Target, the SirA protein of Alphaproteobacteria (possibly one domain of it): MFQNFTSDFFIDITDDVCPMTFVKTKLLIEKMKSGQIIEIRLCGREPLDNVPRNLKEHGHELLCLERERGSLMPYGVHRLVVKKN

Starting antibody Fv: VH: EVQLVQSGAEVKKPGASVKVSCKASGYTFTDYEMHWVRQAPGQGLEWIGYIQPKYGKATYRRKFQGRVTMTADTSTSTVYMELSSLRSEDTAVYYCARIDDGDVIKSILAYWGQGTLVTVSS VL: DVQVTQSPSSLSASVGDRVTITCRSSQSLRYSEDEDFLSWYLHKPGKAPQLLIYEADKRGSGVPDRFSGSGSGTDFTLTISSLQPEDFATYYCQQTYEPPATFGQGTKVEIK

Here is the predicted structure of the unmutated complex.
Amino acid sequence: MFQNFTSDFFIDITDDVCPMTFVKTKLLIEKMKSGQIIEIRLCGREPLDNVPRNLKEHGHELLCLERERGSLMPYGVHRLVVKKN
Amino acid sequence: EVQLVQSGAEVKKPGASVKVSCKASGYTFTDYEMHWVRQAPGQGLEWIGYIQPKYGKATYRRKFQGRVTMTADTSTSTVYMELSSLRSEDTAVYYCARIDDGDVIKSILAYWGQGTLVTVSS
Amino acid sequence: DVQVTQSPSSLSASVGDRVTITCRSSQSLRYSEDEDFLSWYLHKPGKAPQLLIYEADKRGSGVPDRFSGSGSGTDFTLTISSLQPEDFATYYCQQTYEPPATFGQGTKVEIK
Repeated sequence: MFQNFTSDFFIDITDDVCPMTFVKTKLLIEKMKSGQIIEIRLCGREPLDNVPRNLKEHGHELLCLERERGSLMPYGVHRLVVKKN
Repeated sequence: EVQLVQSGAEVKKPGASVKVSCKASGYTFTDYEMHWVRQAPGQGLEWIGYIQPKYGKATYRRKFQGRVTMTADTSTSTVYMELSSLRSEDTAVYYCARIDDGDVIKSILAYWGQGTLVTVSS
Repeated sequence: DVQVTQSPSSLSASVGDRVTITCRSSQSLRYSEDEDFLSWYLHKPGKAPQLLIYEADKRGSGVPDRFSGSGSGTDFTLTISSLQPEDFATYYCQQTYEPPATFGQGTKVEIK
């Protein structure tokens, strides 16, 4: 079930491989203000493990991580929503 | 119920582009990925990629990256796959396919279009 | 990319024979206990592929009981317990664990 969040920023990293997946995401978050929300579209076993973990370790709040509706693969595209702290 | 109807056969010269359509009916078009699979003569099935119509965002197998573009027209419930810089090796039957129904993902391609033969010859 | 390799590439059999096809993955396809993301399809010339088995061992809707799947992790098997005339076709395994959703090379089952 997708939750409705009003996101301030969006990035699609489904075409990237680690570590570029995290690097691009981190650079965008650095431009955000505390309390702002980013929606991240990502896929693959490695990015789905690394990106949420690294953002949490950097002190940001993970609001949700859910597979896109109608997605074929368990490590297919997911929606990750993060609040900058 | 769920139906995927593809455009007709195409004959192209090397270096040209082809755009194959797949019109969906019988379900909420934006709720499901649409995948593309091809089979060249004498070869096995080959997965090309997919598009999520809700976002208009596609994911392609690396060997097709840069030559394939998938788009979706939500007003007509139609997905397009365009393959450019055609080579003789691209001669194949191209299928669109949608995943199975349900909240619990079975991770299968359950509904298939009828196939579109694309022939690349000089 | 996850590669899946089928064996044999072809076989000859008679109606009523038991047929076994294997599929090996370069990486584990196990997502959780009882969820291995490997499927089997039947494909005949001029027709769209037809699903047989999903999640390694679960039969698709309307698929005859003679088709069964087994295996986990990296090694999977499709078994046809008693081959019927309509079963002469090419069989493909597909992994759907992560992109790209790769197919095996196929196994052609021919009439003897």

The site centres on the target loop from E68 to V77, with neighbouring residues including D15, R41 and R45. Target residues carry no prefix, while H: and L: mark the binder's heavy and light chains, each numbered sequentially rather than by an antibody scheme. At the start, the heavy chain holds G70, S71 and L72, and the light chain covers L72 to Y75.

The structures and outcomes here all come from computation, and no affinity has been measured. Each round modifies the best design so far, the incumbent, and is compared with it.

## Round 1: L:T96V

L:T96, in CDR-L3, rests against L72. With valine there, the modelled interface is essentially unchanged, and the incumbent stays. Valine is similar in shape and keeps the L72 contact, so the threonine hydroxyl seems to matter little.

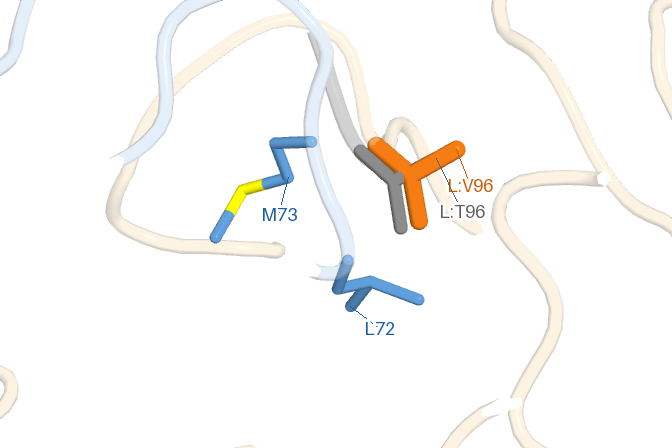
L:T96V beside L72 and M73, with the old side chain gray, the new one orange and target residues blue. Only one of the repeated predictions is pictured each time, with dashes for its possible hydrogen bonds; the text goes by what most predictions agree on, which may be fewer bonds.

## Round 2: H:E33T + H:Y55H

H:E33 in CDR-H1 hydrogen-bonds to S71 and the backbones of G70 and L72, while H:Y55 in CDR-H2 lies against R41 and E68. The modelled interface deteriorates, and both changes are dropped. The variant cannot be placed reliably on the target. Threonine may be too short for glutamate's side-chain bonds, but either change could be responsible.

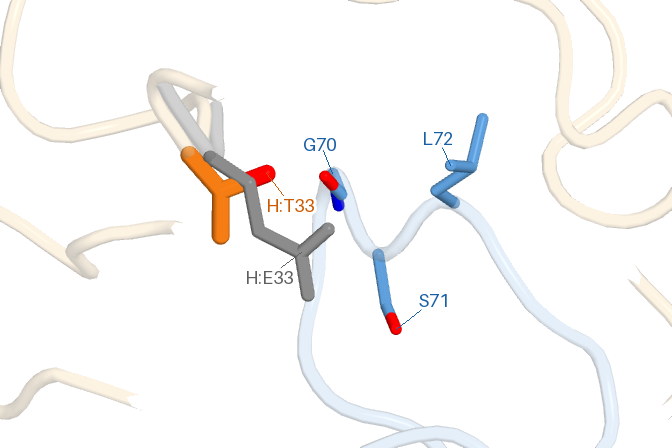
H:E33T with G70, S71 and L72, overlaid on the earlier design's pose.

## Round 3: L:Y97I

L:Y97 in CDR-L3 touches R45 and Y75 and shares a backbone hydrogen bond with Y75. Isoleucine improves the modelled interface and is carried forward. It keeps both interactions with Y75, and H:S107 gains packing against L72. An aliphatic side chain may fit here more comfortably than a phenol.

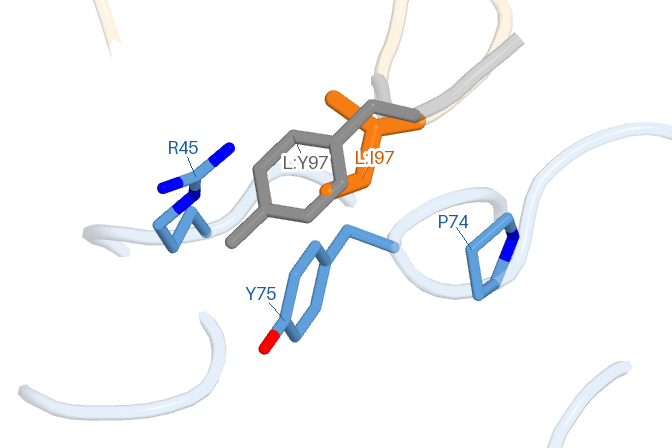
L:Y97I beside R45, P74 and Y75.

## Round 4: H:I99T + L:I97Y

H:I99 in CDR-H3 contacts G70 and L72, and L:I97 holds Y75. This pair is discarded because the modelled interface deteriorates. No dependable pose emerges. Restoring tyrosine undoes the previous gain, so any additional cost of a polar threonine beside L72 is unknown.

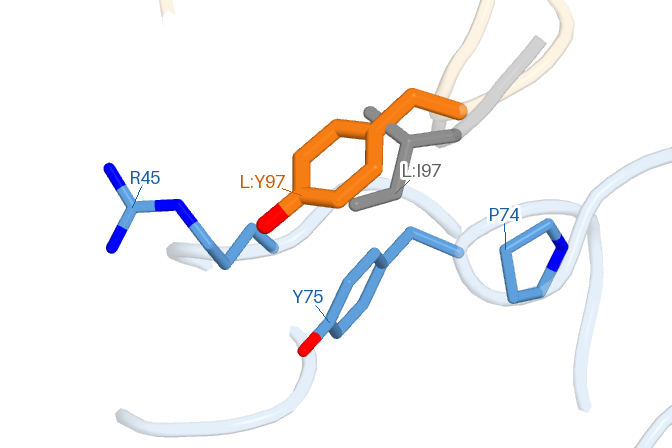
L:I97Y with R45, P74 and Y75.

## Round 5: H:Y55W + L:T96V

In the incumbent, H:Y55 touches E68 and L:T96 touches L72. The modelled interface improves, and both changes are kept. Tryptophan reaches F2, offering an aromatic contact, while valine stays on L72. Valine's neutrality in round 1 points toward tryptophan, although that test had a different neighbour at L:97.

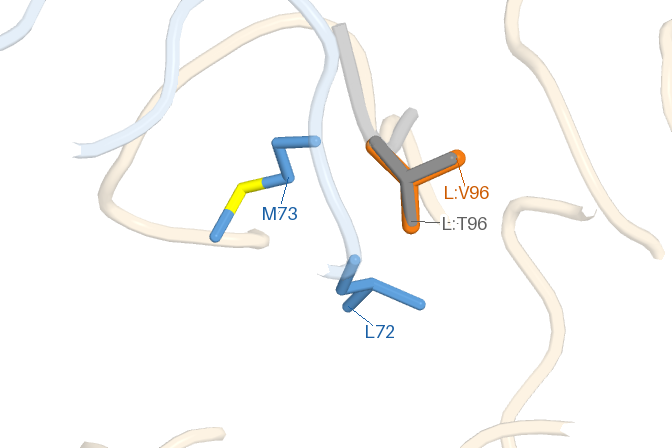
L:T96V next to L72 and M73.

## Round 6: L:E35Q + L:I97Y

L:E35 in CDR-L1 has no persistent target contact. L:I97 now touches R45 as well as packing and bonding with Y75. The modelled interface deteriorates sharply, leaving the incumbent in place. Glutamine also stays clear of the target, and tyrosine retains only the Y75 packing. The L:S28 backbone bond to R45 and the L:P99 contact with C43 disappear. Tyrosine is the likelier cause, though the lost charge may contribute.

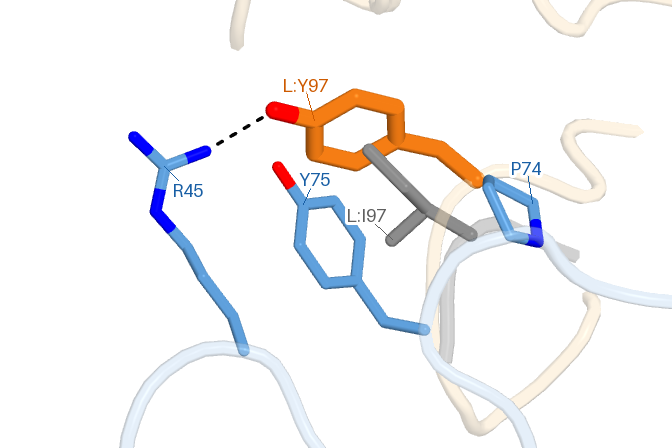
L:I97Y alongside R45, P74 and Y75.

## Round 7: H:Y50D + L:E98W

H:Y50 in CDR-H2 grazes R41, E68, M73 and V77. L:E98 in CDR-L3 contacts G44 and Y75, salt-bridges to R45 and hydrogen-bonds to its backbone. Here the modelled interface deteriorates, and neither change survives. Aspartate makes no lasting contact, tryptophan merely leans on R45, and L:S28 and L:I97 lose their backbone bonds to the target. Losing the polar hold on R45 is a plausible cost, inseparable here from removing the H:50 ring.

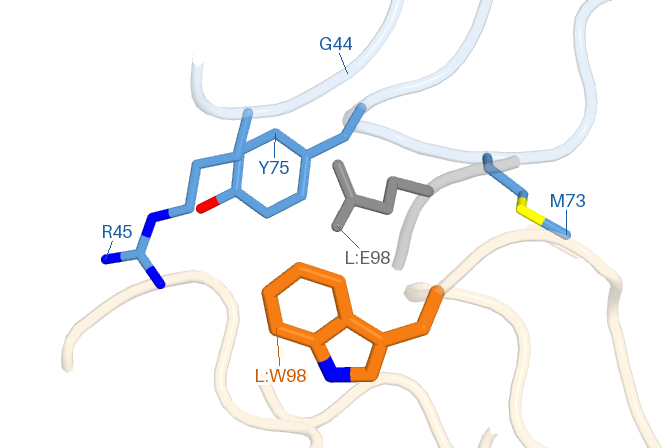
L:E98W with G44, R45, M73 and Y75.

## Round 8: L:R30E + L:I97Y

L:R30 in CDR-L1 only brushes R45, while L:I97 engages R45 and Y75. The modelled interface deteriorates markedly, so the incumbent stands. Glutamate forms no steady contact despite its complementary charge, and L:S28 again loses its bond to R45. Tyrosine keeps isoleucine's interactions this time, so the contacts do little to explain so large a decline.

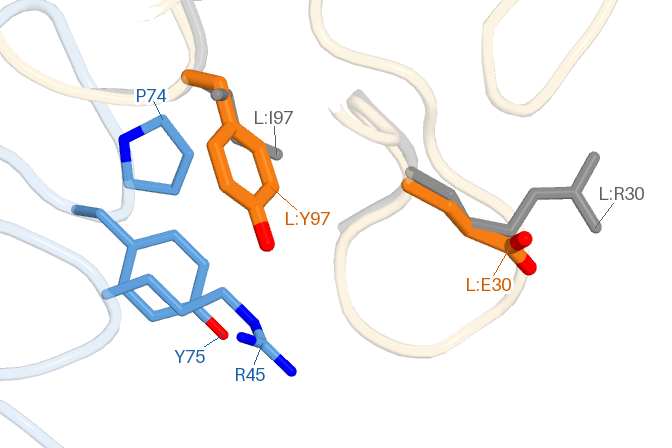
L:R30E + L:I97Y with R45, P74 and Y75.

## Round 9: L:Y31D + L:V96A

L:Y31 in CDR-L1 covers P74 and Y75, and L:V96 meets L72. With both side chains shortened, the modelled interface deteriorates and the pair is rejected. Aspartate touches only P74, and alanine leaves L72, just skimming M73 and P74. L72 also loses its bond from H:E33 and its packing with H:H35 and H:L109. Light-chain bulk may help seat the loop against the heavy chain.

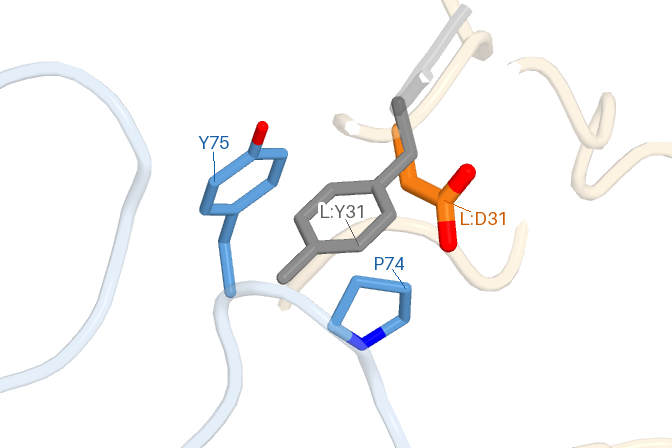
L:Y31D beside P74 and Y75.

## Round 10: H:I108G + L:I97F

H:I108 in CDR-H3 has marginal contact with L72, and L:I97 sits against R45 and Y75. The modelled interface holds about level, and the incumbent remains. Glycine still grazes L72. In a shifted pose, phenylalanine touches R45, P74 and Y75 without the Y75 backbone bond. Hydrogen bonds to R45 are lost, while H:K57 gains a salt bridge to D15. These effects may cancel, and ring size alone seems insufficient to explain tyrosine's results.

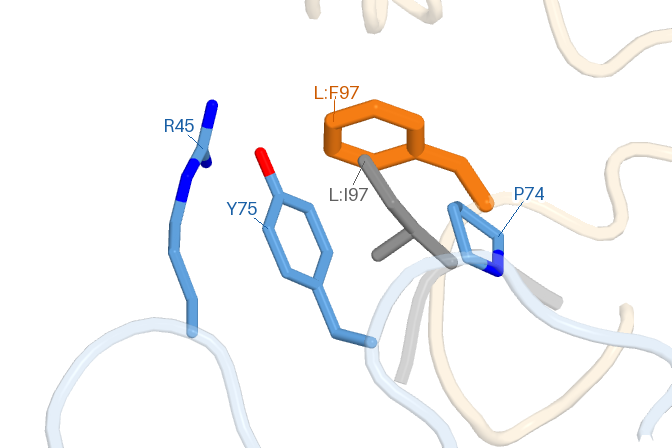
L:I97F with R45, P74 and Y75.

## Round 11: H:Y50F + H:T59Y

Both CDR-H2 residues lightly touch R41 and V77, with H:Y50 also grazing E68 and M73. The modelled interface improves, making this the incumbent. Phenylalanine settles against V77, the new tyrosine reaches T14 and C43, and H:W47 gains contact with M73. Replacing glancing contacts with fuller packing probably helps, though neither change is tested alone.

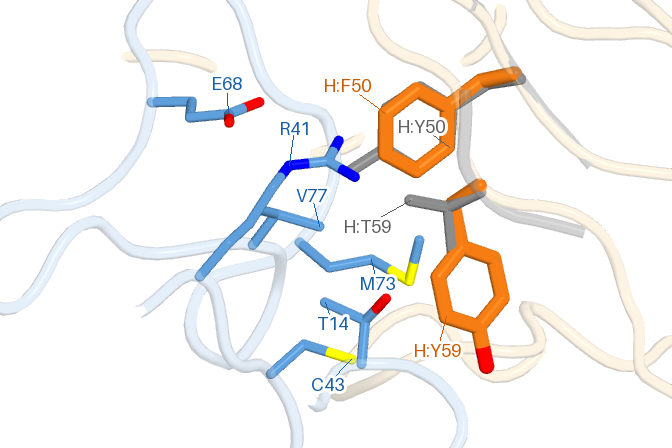
H:Y50F + H:T59Y with T14, R41, C43, E68, M73 and V77.

## Round 12: L:E98S

L:E98 lies against G44 and Y75 and hydrogen-bonds to the R45 backbone. With serine the modelled interface deteriorates, so glutamate stays. Only the Y75 contact remains, and elsewhere H:W47 leaves M73 and H:A58 loses a backbone bond to R41. Serine probably lacks the reach and charge that suit the R45 region.

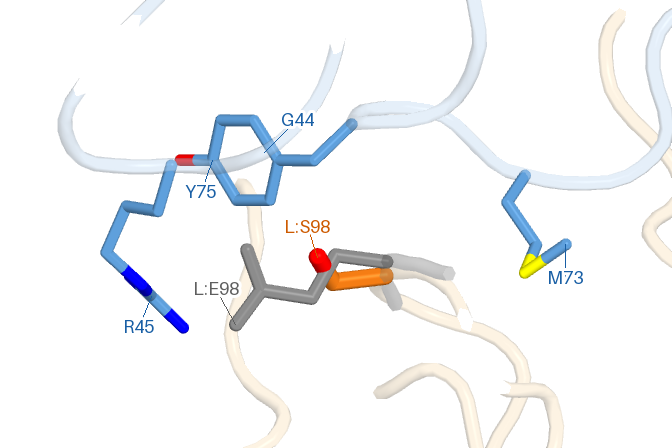
L:E98S beside G44, R45, M73 and Y75.

## Round 13: L:I97L + L:P99E

L:I97 contacts R45 and Y75, while L:P99, also in CDR-L3, nestles among C43, M73 and G76. The modelled interface deteriorates, and the pair is set aside. Leucine keeps the Y75 packing and backbone bond, but glutamate touches only M73, and CDR-H2 loses hydrogen bonds to R41 and R69. A flexible, charged residue may fill proline's largely nonpolar niche poorly, although its effect is not isolated.

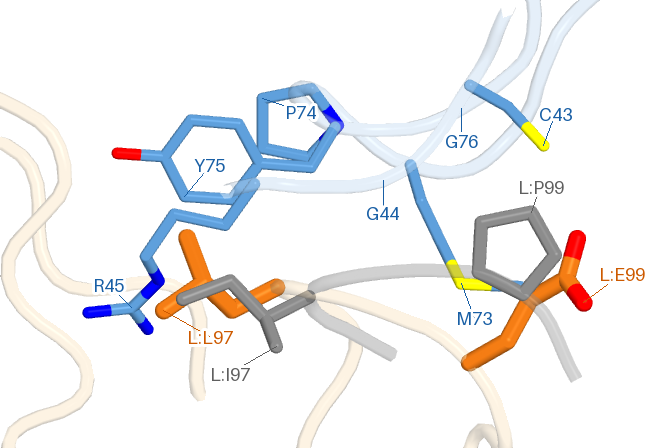
L:I97L + L:P99E with C43 to R45 and M73 to G76.

## Round 14: H:W55R + L:I97L

H:W55 rests on F2 and E68, and L:I97 on R45 and Y75. Together the changes improve the modelled interface, and both are adopted. Arginine forms a salt bridge with E39, though it sits near the like-charged R79. Leucine keeps both Y75 interactions, and H:Q52 switches its hydrogen bond from R69 to R41. The new charge pair may outweigh the repulsion, but leucine's share is unknown.

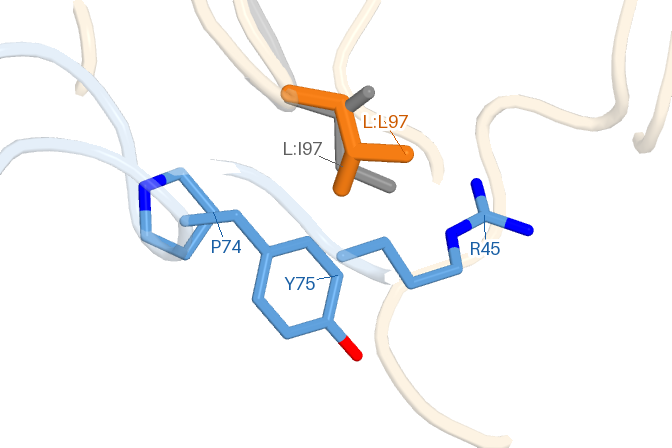
L:I97L next to R45, P74 and Y75.

## Round 15: L:E98F

L:E98 touches G44 and hydrogen-bonds to the R45 backbone. The modelled interface deteriorates steeply with phenylalanine, and glutamate is retained. The ring lies against R45 and Y75, and its neighbours gain packing, but it cannot make that hydrogen bond. Extra nonpolar contact apparently does not replace glutamate's polar interaction.

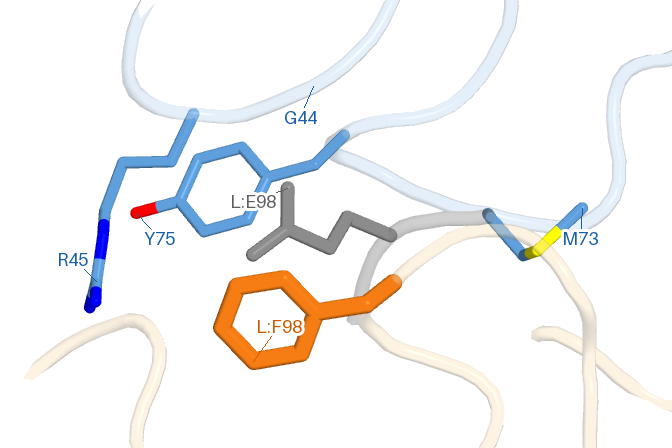
L:E98F with G44, R45, M73 and Y75.

## What the target wants

The best design comes from round 14 and carries H:Y50F + H:Y55R + H:T59Y + L:T96V + L:Y97L. Its modelled interface is confidently predicted and improves greatly on the start.

Final sequence: VH: EVQLVQSGAEVKKPGASVKVSCKASGYTFTDYEMHWVRQAPGQGLEWIGFIQPKRGKAYYRRKFQGRVTMTADTSTSTVYMELSSLRSEDTAVYYCARIDDGDVIKSILAYWGQGTLVTVSS VL: DVQVTQSPSSLSASVGDRVTITCRSSQSLRYSEDEDFLSWYLHKPGKAPQLLIYEADKRGSGVPDRFSGSGSGTDFTLTISSLQPEDFATYYCQQVLEPPATFGQGTKVEIK

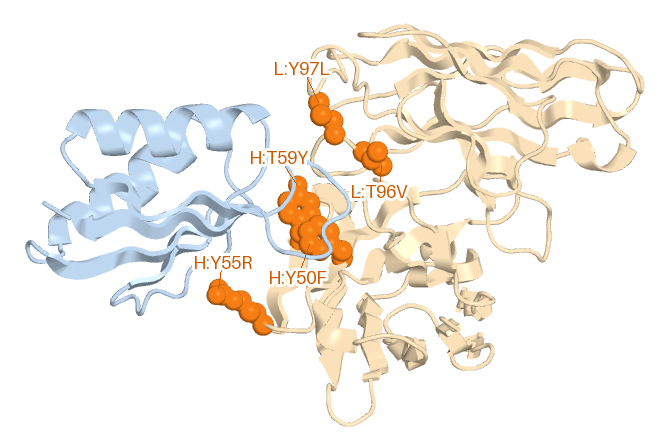
The final complex, with the target pale blue, the binder pale orange and side chains that differ from the start as orange spheres.

The predictions favor a largely hydrophobic cradle for the target's loop. H:H35, H:I99, H:L109 and L:V96 surround L72, L:P99 and L:A101 meet M73, and the rings of L:Y31 and L:F37 cover P74. Hydrogen bonds from H:E33, H:S107 and the L:97 backbone pin the loop in place.

Single changes give the clearest guidance: keep glutamate at L:98, near R45, over serine or phenylalanine, and prefer isoleucine to tyrosine at L:97. Paired changes support leucine there too, along with aromatic residues at H:50 and H:59 and arginine at H:55 facing E39.

The predictions also argue against shortening H:E33, shrinking L:Y31 and L:V96 together, or putting small polar or acidic residues at H:50, H:99 and L:99. These cautions come from paired changes, so each position's individual contribution remains uncertain.